A binder for this site on the ferrous iron transporter FeoA-like domain-containing protein from Methanosarcinaceae has to handle several kinds of chemistry at once. An exposed strand offers backbone hydrogen bonds, a hydrophobic patch lies beside it, and acidic and basic side chains sit close together along its border. All structures and binding outcomes described here come from computation, and none is an experimental measurement.

Target sequence: MIAENSHLSLNPSLKTTTLSSMEPKKAGKISHLETKNTGILQKLIAMGILPGMPVTLLRRSPSYLFEVDQTRYAVDREIANHIYVSY

Starting nanobody: ELQLVESGGGLVQAGGSLTVSCAASGFVDAILTMGWSRQAPGKERELVAAIKRDGIISYADTVKGRFTISRDNAKNTLYLQMNSLKPEDTAMYYCAALVLLRPGEILRLGLYWGQGTQVTVSG

Predicted complex (target, then binder):
């Protein structure tokens, strides 16, 4: 939710974090993907993990289990660190 | 900086037609895919149509056969021709671009949006 204040909406309420740092059971949206590794980026694209998609982290252990558009994925921390989420 | 500006929205009778446009400027060479999404009041934004740089086109099932997406590369302008409009097509229509930037050694894939153009279909 974005909040506006009188002199320019000074306090936007959106937070951006990595999937690896996301609170479990919170709903968010993938804001962007960012990595030095072309292979990781290509893998995420092929999986359908793209900017704008809704995302929910379900648990962090033993792997990062998350849901994107009703599909569940399990990835390690290295992959989860490259997925940025806003909520 | 990439800018997307929509135009052409308006009020139209059910069964009618309307074309909306999106002019892109700035980092246009970094765009991989452009598309249209729509958001009706109280509903989540949904993808309507997309066109990739290689020309591959996709449509939501709800608009197949009625809507046509196209792109004029010389003008960097995306179009959505909407025919056989229904009241449930009423929504704010947003242009979107999936953009791959390389700031330094980093690859960043992000989604950029315009401000939208309102389409209202009266019944």
């Amino acid at each position: 939710m974005i909040a506006e204040n009188s002199h320019l909406s000074l306090n936007p309420s959106l937070k951006t974090t990595t999937l690896s740092s996301m609170e479990p059971k919170k709903a968010g949206k993938i804001s962007h993907l960012e990595t030095k590794n072309t292979g990781i980026l290509q893998k995420l694209i092929a999986m359908g993990i793209l900017p704008g998609m809704p995302v929910t982290l379900l648990r962090r252990s033993p792997s990062y289990l998350f849901e994107v558009d009703q599909t569940r994925y399990a990835v390690d921390r290295e992959i989860a660190n490259h997925i940025y989420v806003s909520y | 900086e990439l800018q997307l500006v929509e135009s052409g929205g308006g009020l139209v009778q059910a069964g009618g037609s309307l074309t909306v446009s999106c002019a892109a400027s700035g980092f246009v060479d970094a765009i991989l895919t452009m598309g249209w999404s729509r958001q009706a009041p109280g509903k989540e934004r949904e993808l309507v149509a997309a066109i990739k740089r290689d020309g591959i086109i996709s449509y939501a099932d709800t608009v197949k056969g009625r809507f046509t997406i196209s792109r004029d590369n010389a003008k960097n302008t995306l179009y959505l021709q909407m025919n056989s409009l229904k009241p449930e097509d009423t929504a704010m229509y947003y242009c979107a671009a999936l953009v791959l930037l390389r700031p330094g050694e980093i690859l960043r894939l992000g989604l950029y949006w315009g401000q939208g153009t309102q389409v209202t279909v009266s019944g």

Residues are numbered sequentially along each chain, not by an antibody scheme. The starting nanobody, which is the first lead, engages the target through CDR3. Binder Leu107 and Leu109 form backbone hydrogen bonds with target Thr35 and Leu33, respectively. The side chain of Leu107 lies against target Thr38 and Leu41, while that of Leu109 sits among target Leu33, Leu41, Ile45 and Pro51.

Between them, binder Arg108 rests on target His32 and forms a salt bridge with Glu34. Binder Ile106 meets target Glu34 and Lys36, and binder Leu98 and Leu111 touch target Pro51. Every mutation below is in the nanobody.

Tyrosines in place of both Leu107 and Leu111 make a far poorer predicted binder. The calculation finds no reliable placement for this variant. The larger rings may crowd target Thr38, Leu41 or Pro51, but neither mutation can be blamed individually.

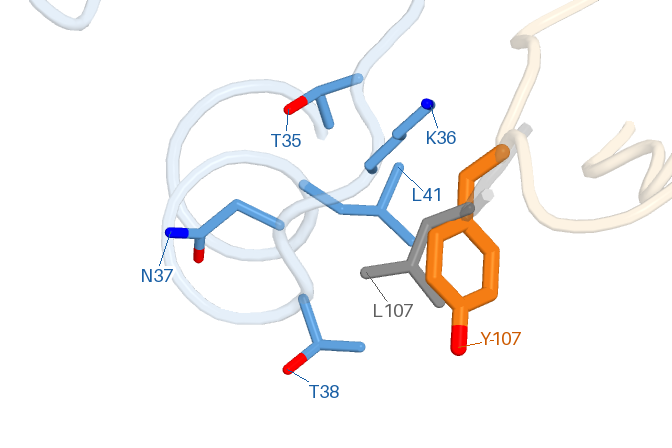
Tyrosine in place of Leu107 near target Thr35, Thr38 and Leu41, with the old side chain gray, the new one orange and target residues blue. Throughout, dashed lines are the polar contacts of just the one model drawn; the text goes by what most predictions agree on, which may be fewer bonds.

Tryptophan in place of Leu109 is strongly disfavored by the calculation. Leucine fits between the target's strand, helix and Pro51 loop, and no dependable complex emerges with the indole ring, which is probably too bulky for that space.

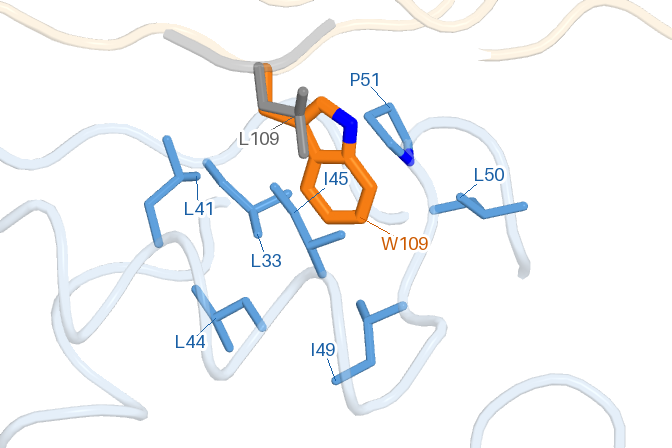
Tryptophan in place of Leu109, with target Leu33, Leu41, Ile45 and Pro51.

With glutamate in place of Ile106, predicted binding is much weaker. Isoleucine lies against target Glu34 and Lys36, whereas the variant has no well-defined position. An acid here would face both a like and an opposite charge, so its effect may depend on exactly how the loop sits.

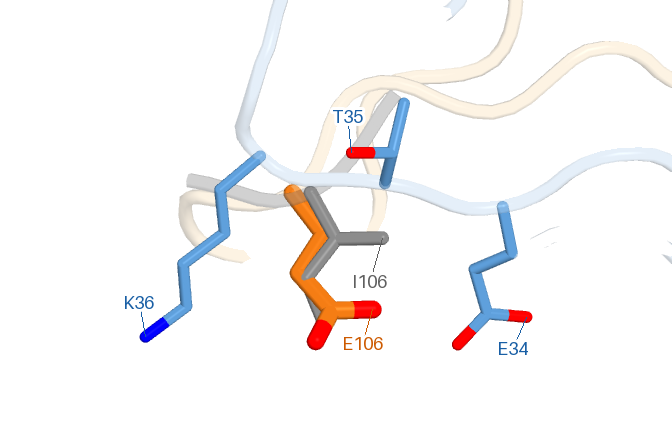
Glutamate in place of Ile106, laid onto the earlier design's pose beside target Glu34, Thr35 and Lys36.

Glutamate in place of Ile106, combined with aspartate in place of Leu111, ranks about level with the current lead. The binder shifts, and Glu106 hydrogen-bonds to the backbone of target Thr35, perhaps offsetting its closeness to the negative charge of target Glu34. Asp111 still touches target Pro51. Binder Arg108 gains packing against target Glu34, while Leu109 loses target Leu41. Neither mutation is kept.

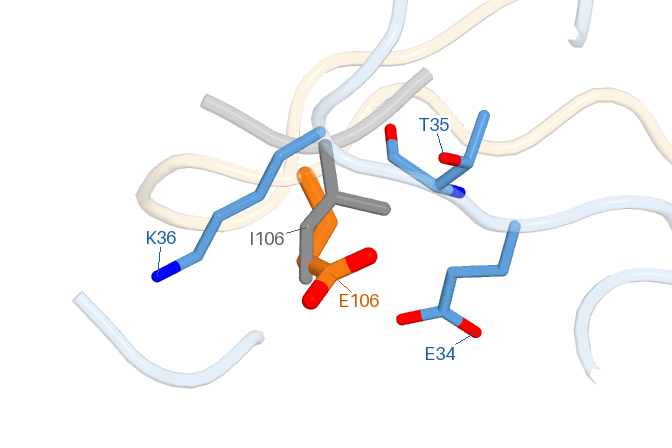
Glutamate in place of Ile106 near target Glu34, Thr35 and Lys36, with the old binder laid onto the new pose.

Isoleucine in place of Leu109 with valine in place of Leu111 ranks far worse. Both leucines contact target Pro51, and the variant cannot be placed with confidence. Side chains that branch next to the backbone may fit this patch poorly, though the pair does not reveal each mutation's share.

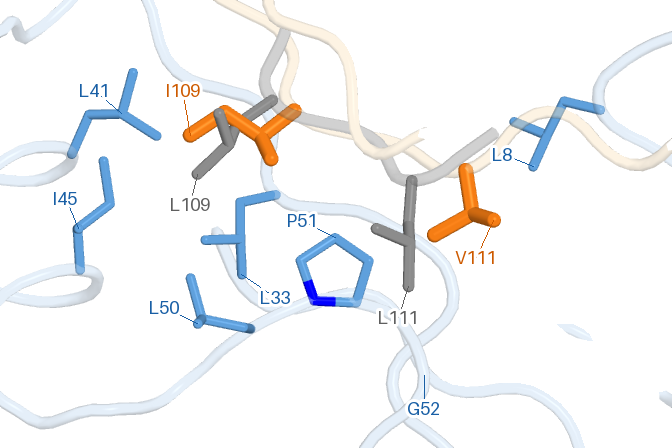
Isoleucine in place of Leu109 and valine in place of Leu111, with target Leu33, Leu41, Ile45 and Pro51.

Glutamine in place of Leu107 plus aspartate in place of Leu109 is expected to reduce affinity greatly. No convincing bound arrangement results. Both leucines cover target Leu41, and polar replacements would presumably give up water there without finding compensating partners.

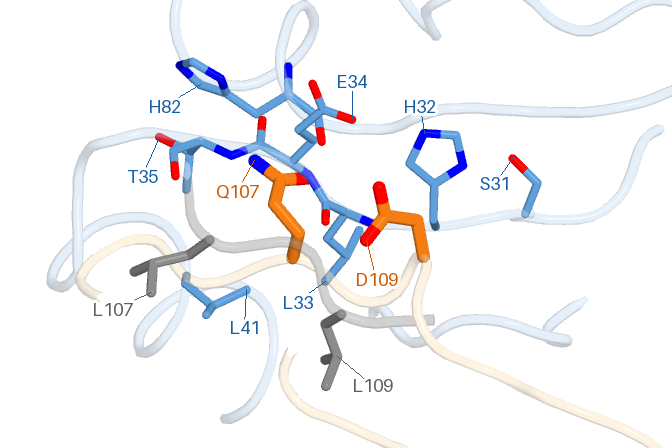
Aspartate in place of Leu109 and glutamine in place of Leu107, laid onto the earlier design's pose near target Leu33, Thr35 and Leu41.

Tyrosine in place of Leu109 gives a much poorer predicted binder. As with tryptophan, the binding geometry becomes uncertain, which suggests that the space around target Leu33 and Ile45 suits an aliphatic chain better than a rigid ring.

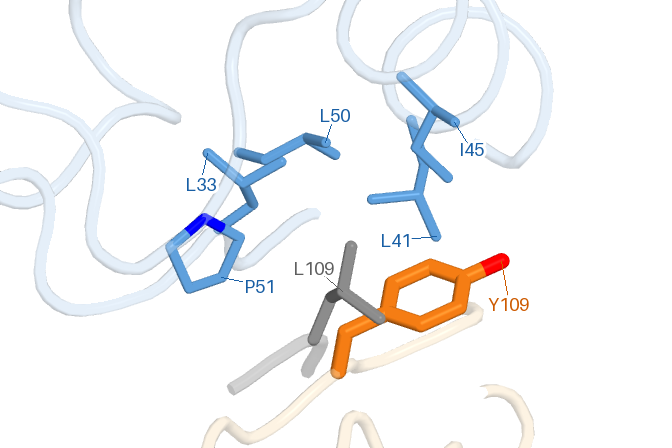
Tyrosine in place of Leu109, laid onto the earlier design's pose among target Leu33, Leu41, Ile45 and Pro51.

Leucine in place of Ile106 together with aspartate in place of Leu107 is heavily disfavored by the calculation. The first mutation is chemically modest, while the second brings a charge to the position facing target Thr38 and Leu41. That charge is a plausible cause, but it is not isolated, and there is no trustworthy complex to inspect.

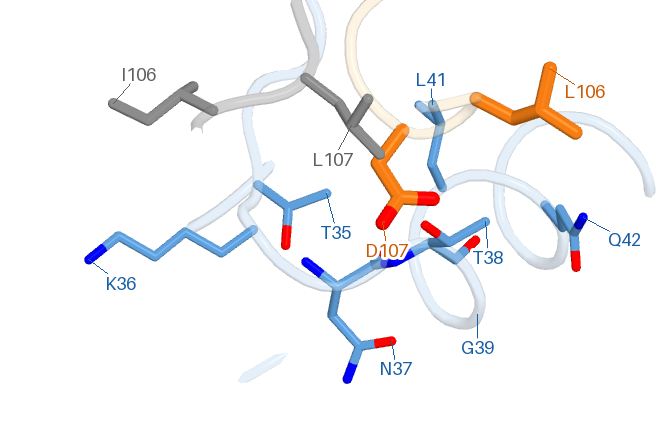
Aspartate in place of Leu107 and leucine in place of Ile106, laid onto the earlier design's pose near target Lys36, Thr38 and Leu41.

With aspartate in place of Glu105, predicted binding is stronger. Glutamate only grazes target Lys36, whereas aspartate settles against it as the binder shifts. The shorter acid may hold its charge more suitably near the lysine, although no salt bridge appears in this model. This variant becomes the current lead.

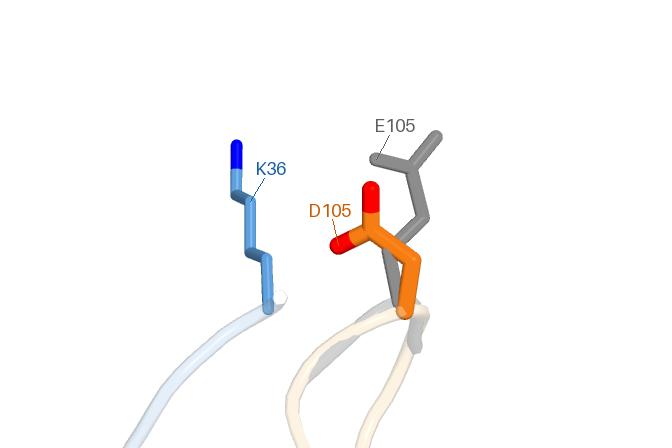
Aspartate in place of Glu105, beside target Lys36.

Asparagine in place of Leu107 ranks far worse than the new lead. The model no longer settles on a binding mode. Asparagine is close to leucine in size but polar, so the likely loss is hydrophobic cover for the target helix at Thr38 and Leu41.

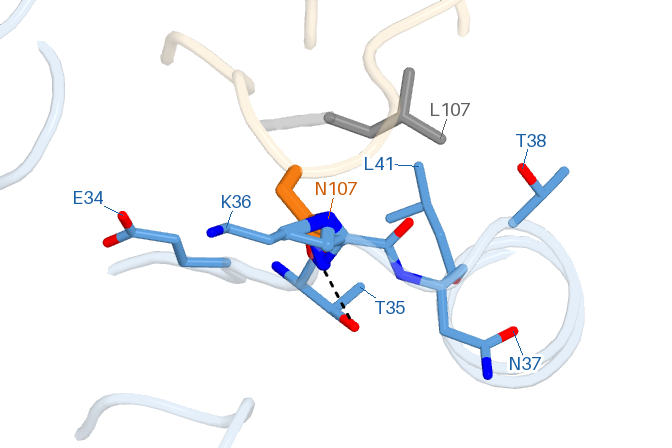
Asparagine in place of Leu107, with target Thr35, Thr38 and Leu41.

Isoleucine in place of Leu109, this time alone, is expected to reduce affinity. It keeps the backbone hydrogen bond to target Leu33 and the contacts with Leu41, Ile45 and Pro51, but no longer packs against Leu33. Moving a single methyl branch appears enough to loosen the fit.

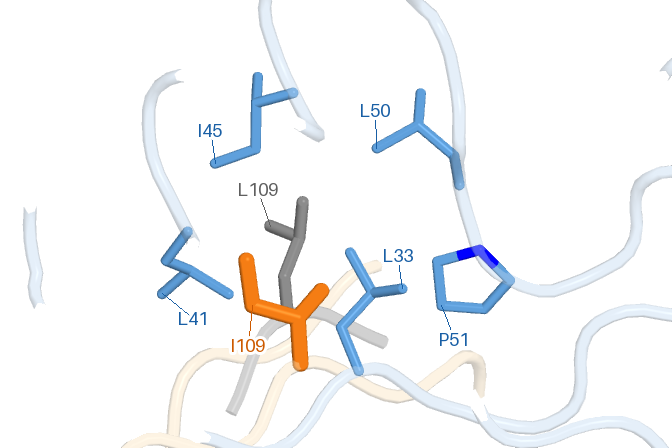
Isoleucine in place of Leu109, among target Leu33, Leu41, Ile45 and Pro51.

When aspartate in place of Leu100 accompanies lysine in place of Gly110, predicted binding is far weaker. In the lead, Leu100 just brushes target Leu41, and Gly110 lightly touches target Ser31, His32 and Pro51. Added charge or bulk could disturb these margins, but without a reliable structure the cause stays open.

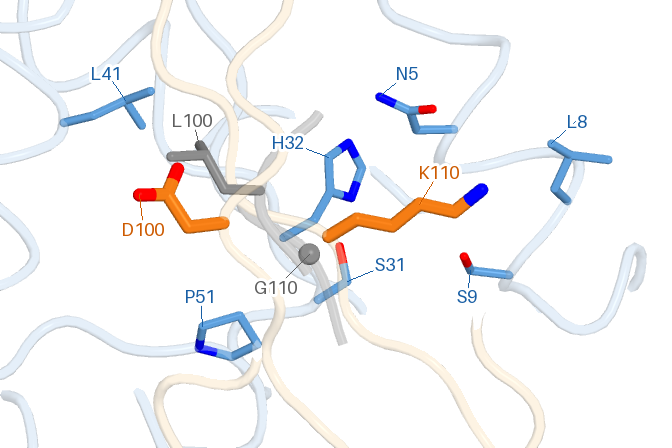
Lysine in place of Gly110 and aspartate in place of Leu100, with target Ser31, His32, Leu41 and Pro51.

Asparagine in place of Arg53 with serine in place of Gly110 is favored by the calculation. Position 53, in CDR2, has no persistent target contact before or after, and Ser110 skims the same residues as glycine. The binder shifts, however, bringing its Leu100 against target Leu41. The benefit may therefore be indirect and cannot be assigned to either mutation. Both join Asp105 in the current lead.

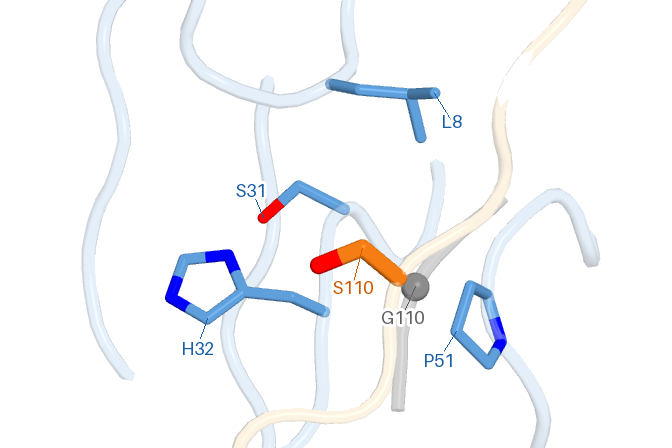
Serine in place of Gly110, near target Ser31, His32 and Pro51.

Tyrosine in place of Leu107 and valine in place of Leu111 leave predicted binding essentially unchanged. Tyr107 retains the backbone bond to target Thr35 and the contact with Thr38 but loses Leu41, while Val111 still meets target Pro51. In the shifted complex, binder Leu100 also leaves target Leu41, and Asp105 gains a possibly compensating salt bridge to target Lys36. Tyrosine can thus be accommodated in this setting, but the lead stays as it is.

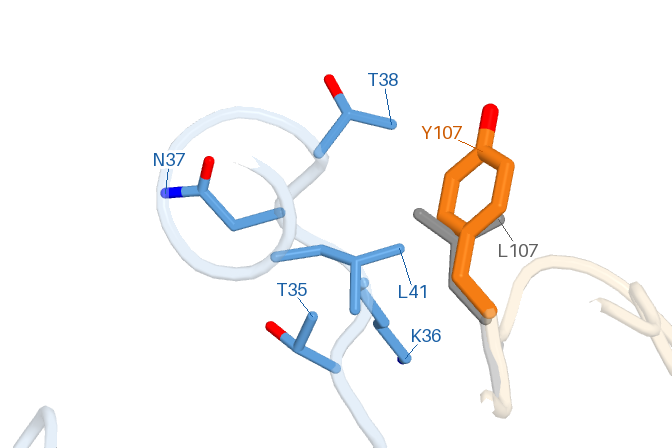
Tyrosine in place of Leu107, with target Thr35, Lys36, Thr38 and Leu41.

Asparagine in place of Leu107, now on the lead carrying Asn53 and Ser110, again makes a far poorer predicted binder. The nanobody docks differently, with Asn107 making backbone hydrogen bonds to target Arg72 and Ala74 and resting against Tyr73. This relocation suggests that backbone pairing at the original site needs support from a largely hydrophobic side chain.

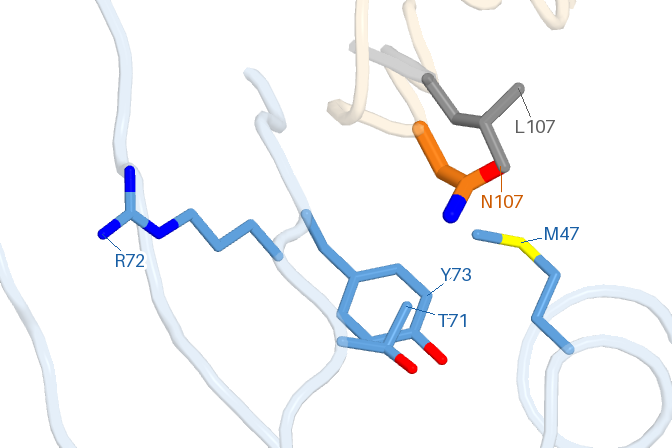
Asparagine in place of Leu107 near target Met47, Thr71, Arg72 and Tyr73, with the old binder laid onto the new pose.

Glutamate in place of Arg108 plus phenylalanine in place of Leu109 ranks much worse. No credible complex is found. One mutation turns the salt-bridge partner of target Glu34 into a like charge, and the other puts a ring where tryptophan and tyrosine fare badly. Either could account for the loss.

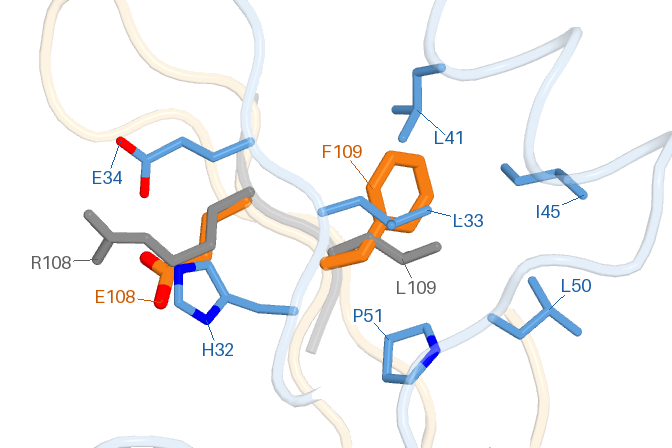
Phenylalanine in place of Leu109 and glutamate in place of Arg108, laid onto the earlier design's pose near target His32, Leu33, Glu34 and Ile45.

Glycine in place of Val99 with phenylalanine in place of Tyr112 is expected to enhance affinity. Neither CDR3 position holds a lasting target contact in either form. As the binder shifts, Leu98 reaches target Leu50 and Arg108 adds packing against target Glu34, while Leu100 loses target Leu41. The pair may change how the loop sits, though the contacts do not show how. Both mutations are kept.

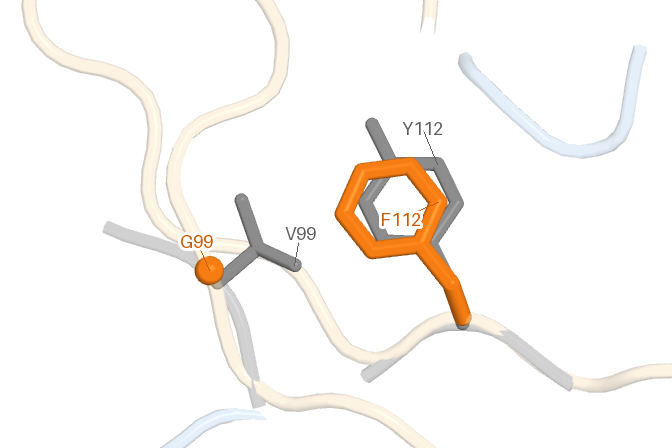
Phenylalanine in place of Tyr112 and glycine in place of Val99, with the old binder laid onto the new pose and no target residue close enough to draw.

This variant is the best overall and ranks far better than the start. It carries Asn53, Gly99, Asp105, Ser110 and Phe112, and its interface is predicted with confidence.

Final nanobody: ELQLVESGGGLVQAGGSLTVSCAASGFVDAILTMGWSRQAPGKERELVAAIKNDGIISYADTVKGRFTISRDNAKNTLYLQMNSLKPEDTAMYYCAALGLLRPGDILRLSLFWGQGTQVTVSG

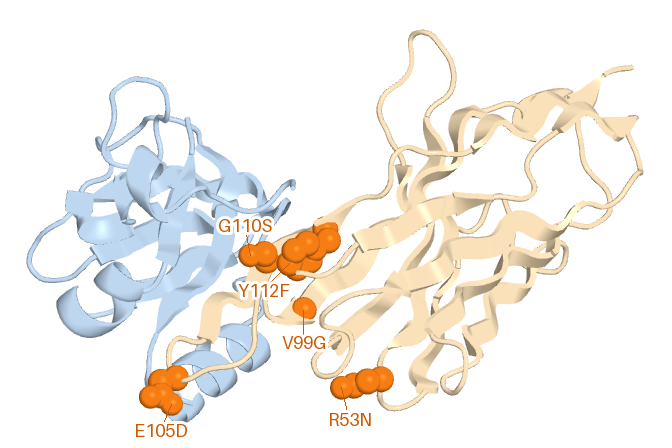
The whole final complex, with the target pale blue, the binder pale orange and side chains that differ from the start as orange spheres.

For this target, the predictions favor a CDR3 whose positions 107 and 109 pair with the backbone of target Thr35 and Leu33 while covering the neighboring hydrophobic surface. Leucine is preferred at 109, even over isoleucine. It also suits 107, where tyrosine is tolerated in only one of two combinations. The best design retains Ile106 against target Glu34 and Lys36, Arg108 bridging to target Glu34, and Leu98 on target Leu50 and Pro51, although the last two binder residues are never varied alone.

Predicted gains lie around this core, in a short acid at 105 facing target Lys36 and in the pairs Asn53 with Ser110 and Gly99 with Phe112. The calculations argue against aromatic rings at 109, small polar residues at 107 and glutamate at 106 on its own. Acids at 100, 108 or 109 and lysine at 110 also warrant caution, though that evidence comes only from paired mutations.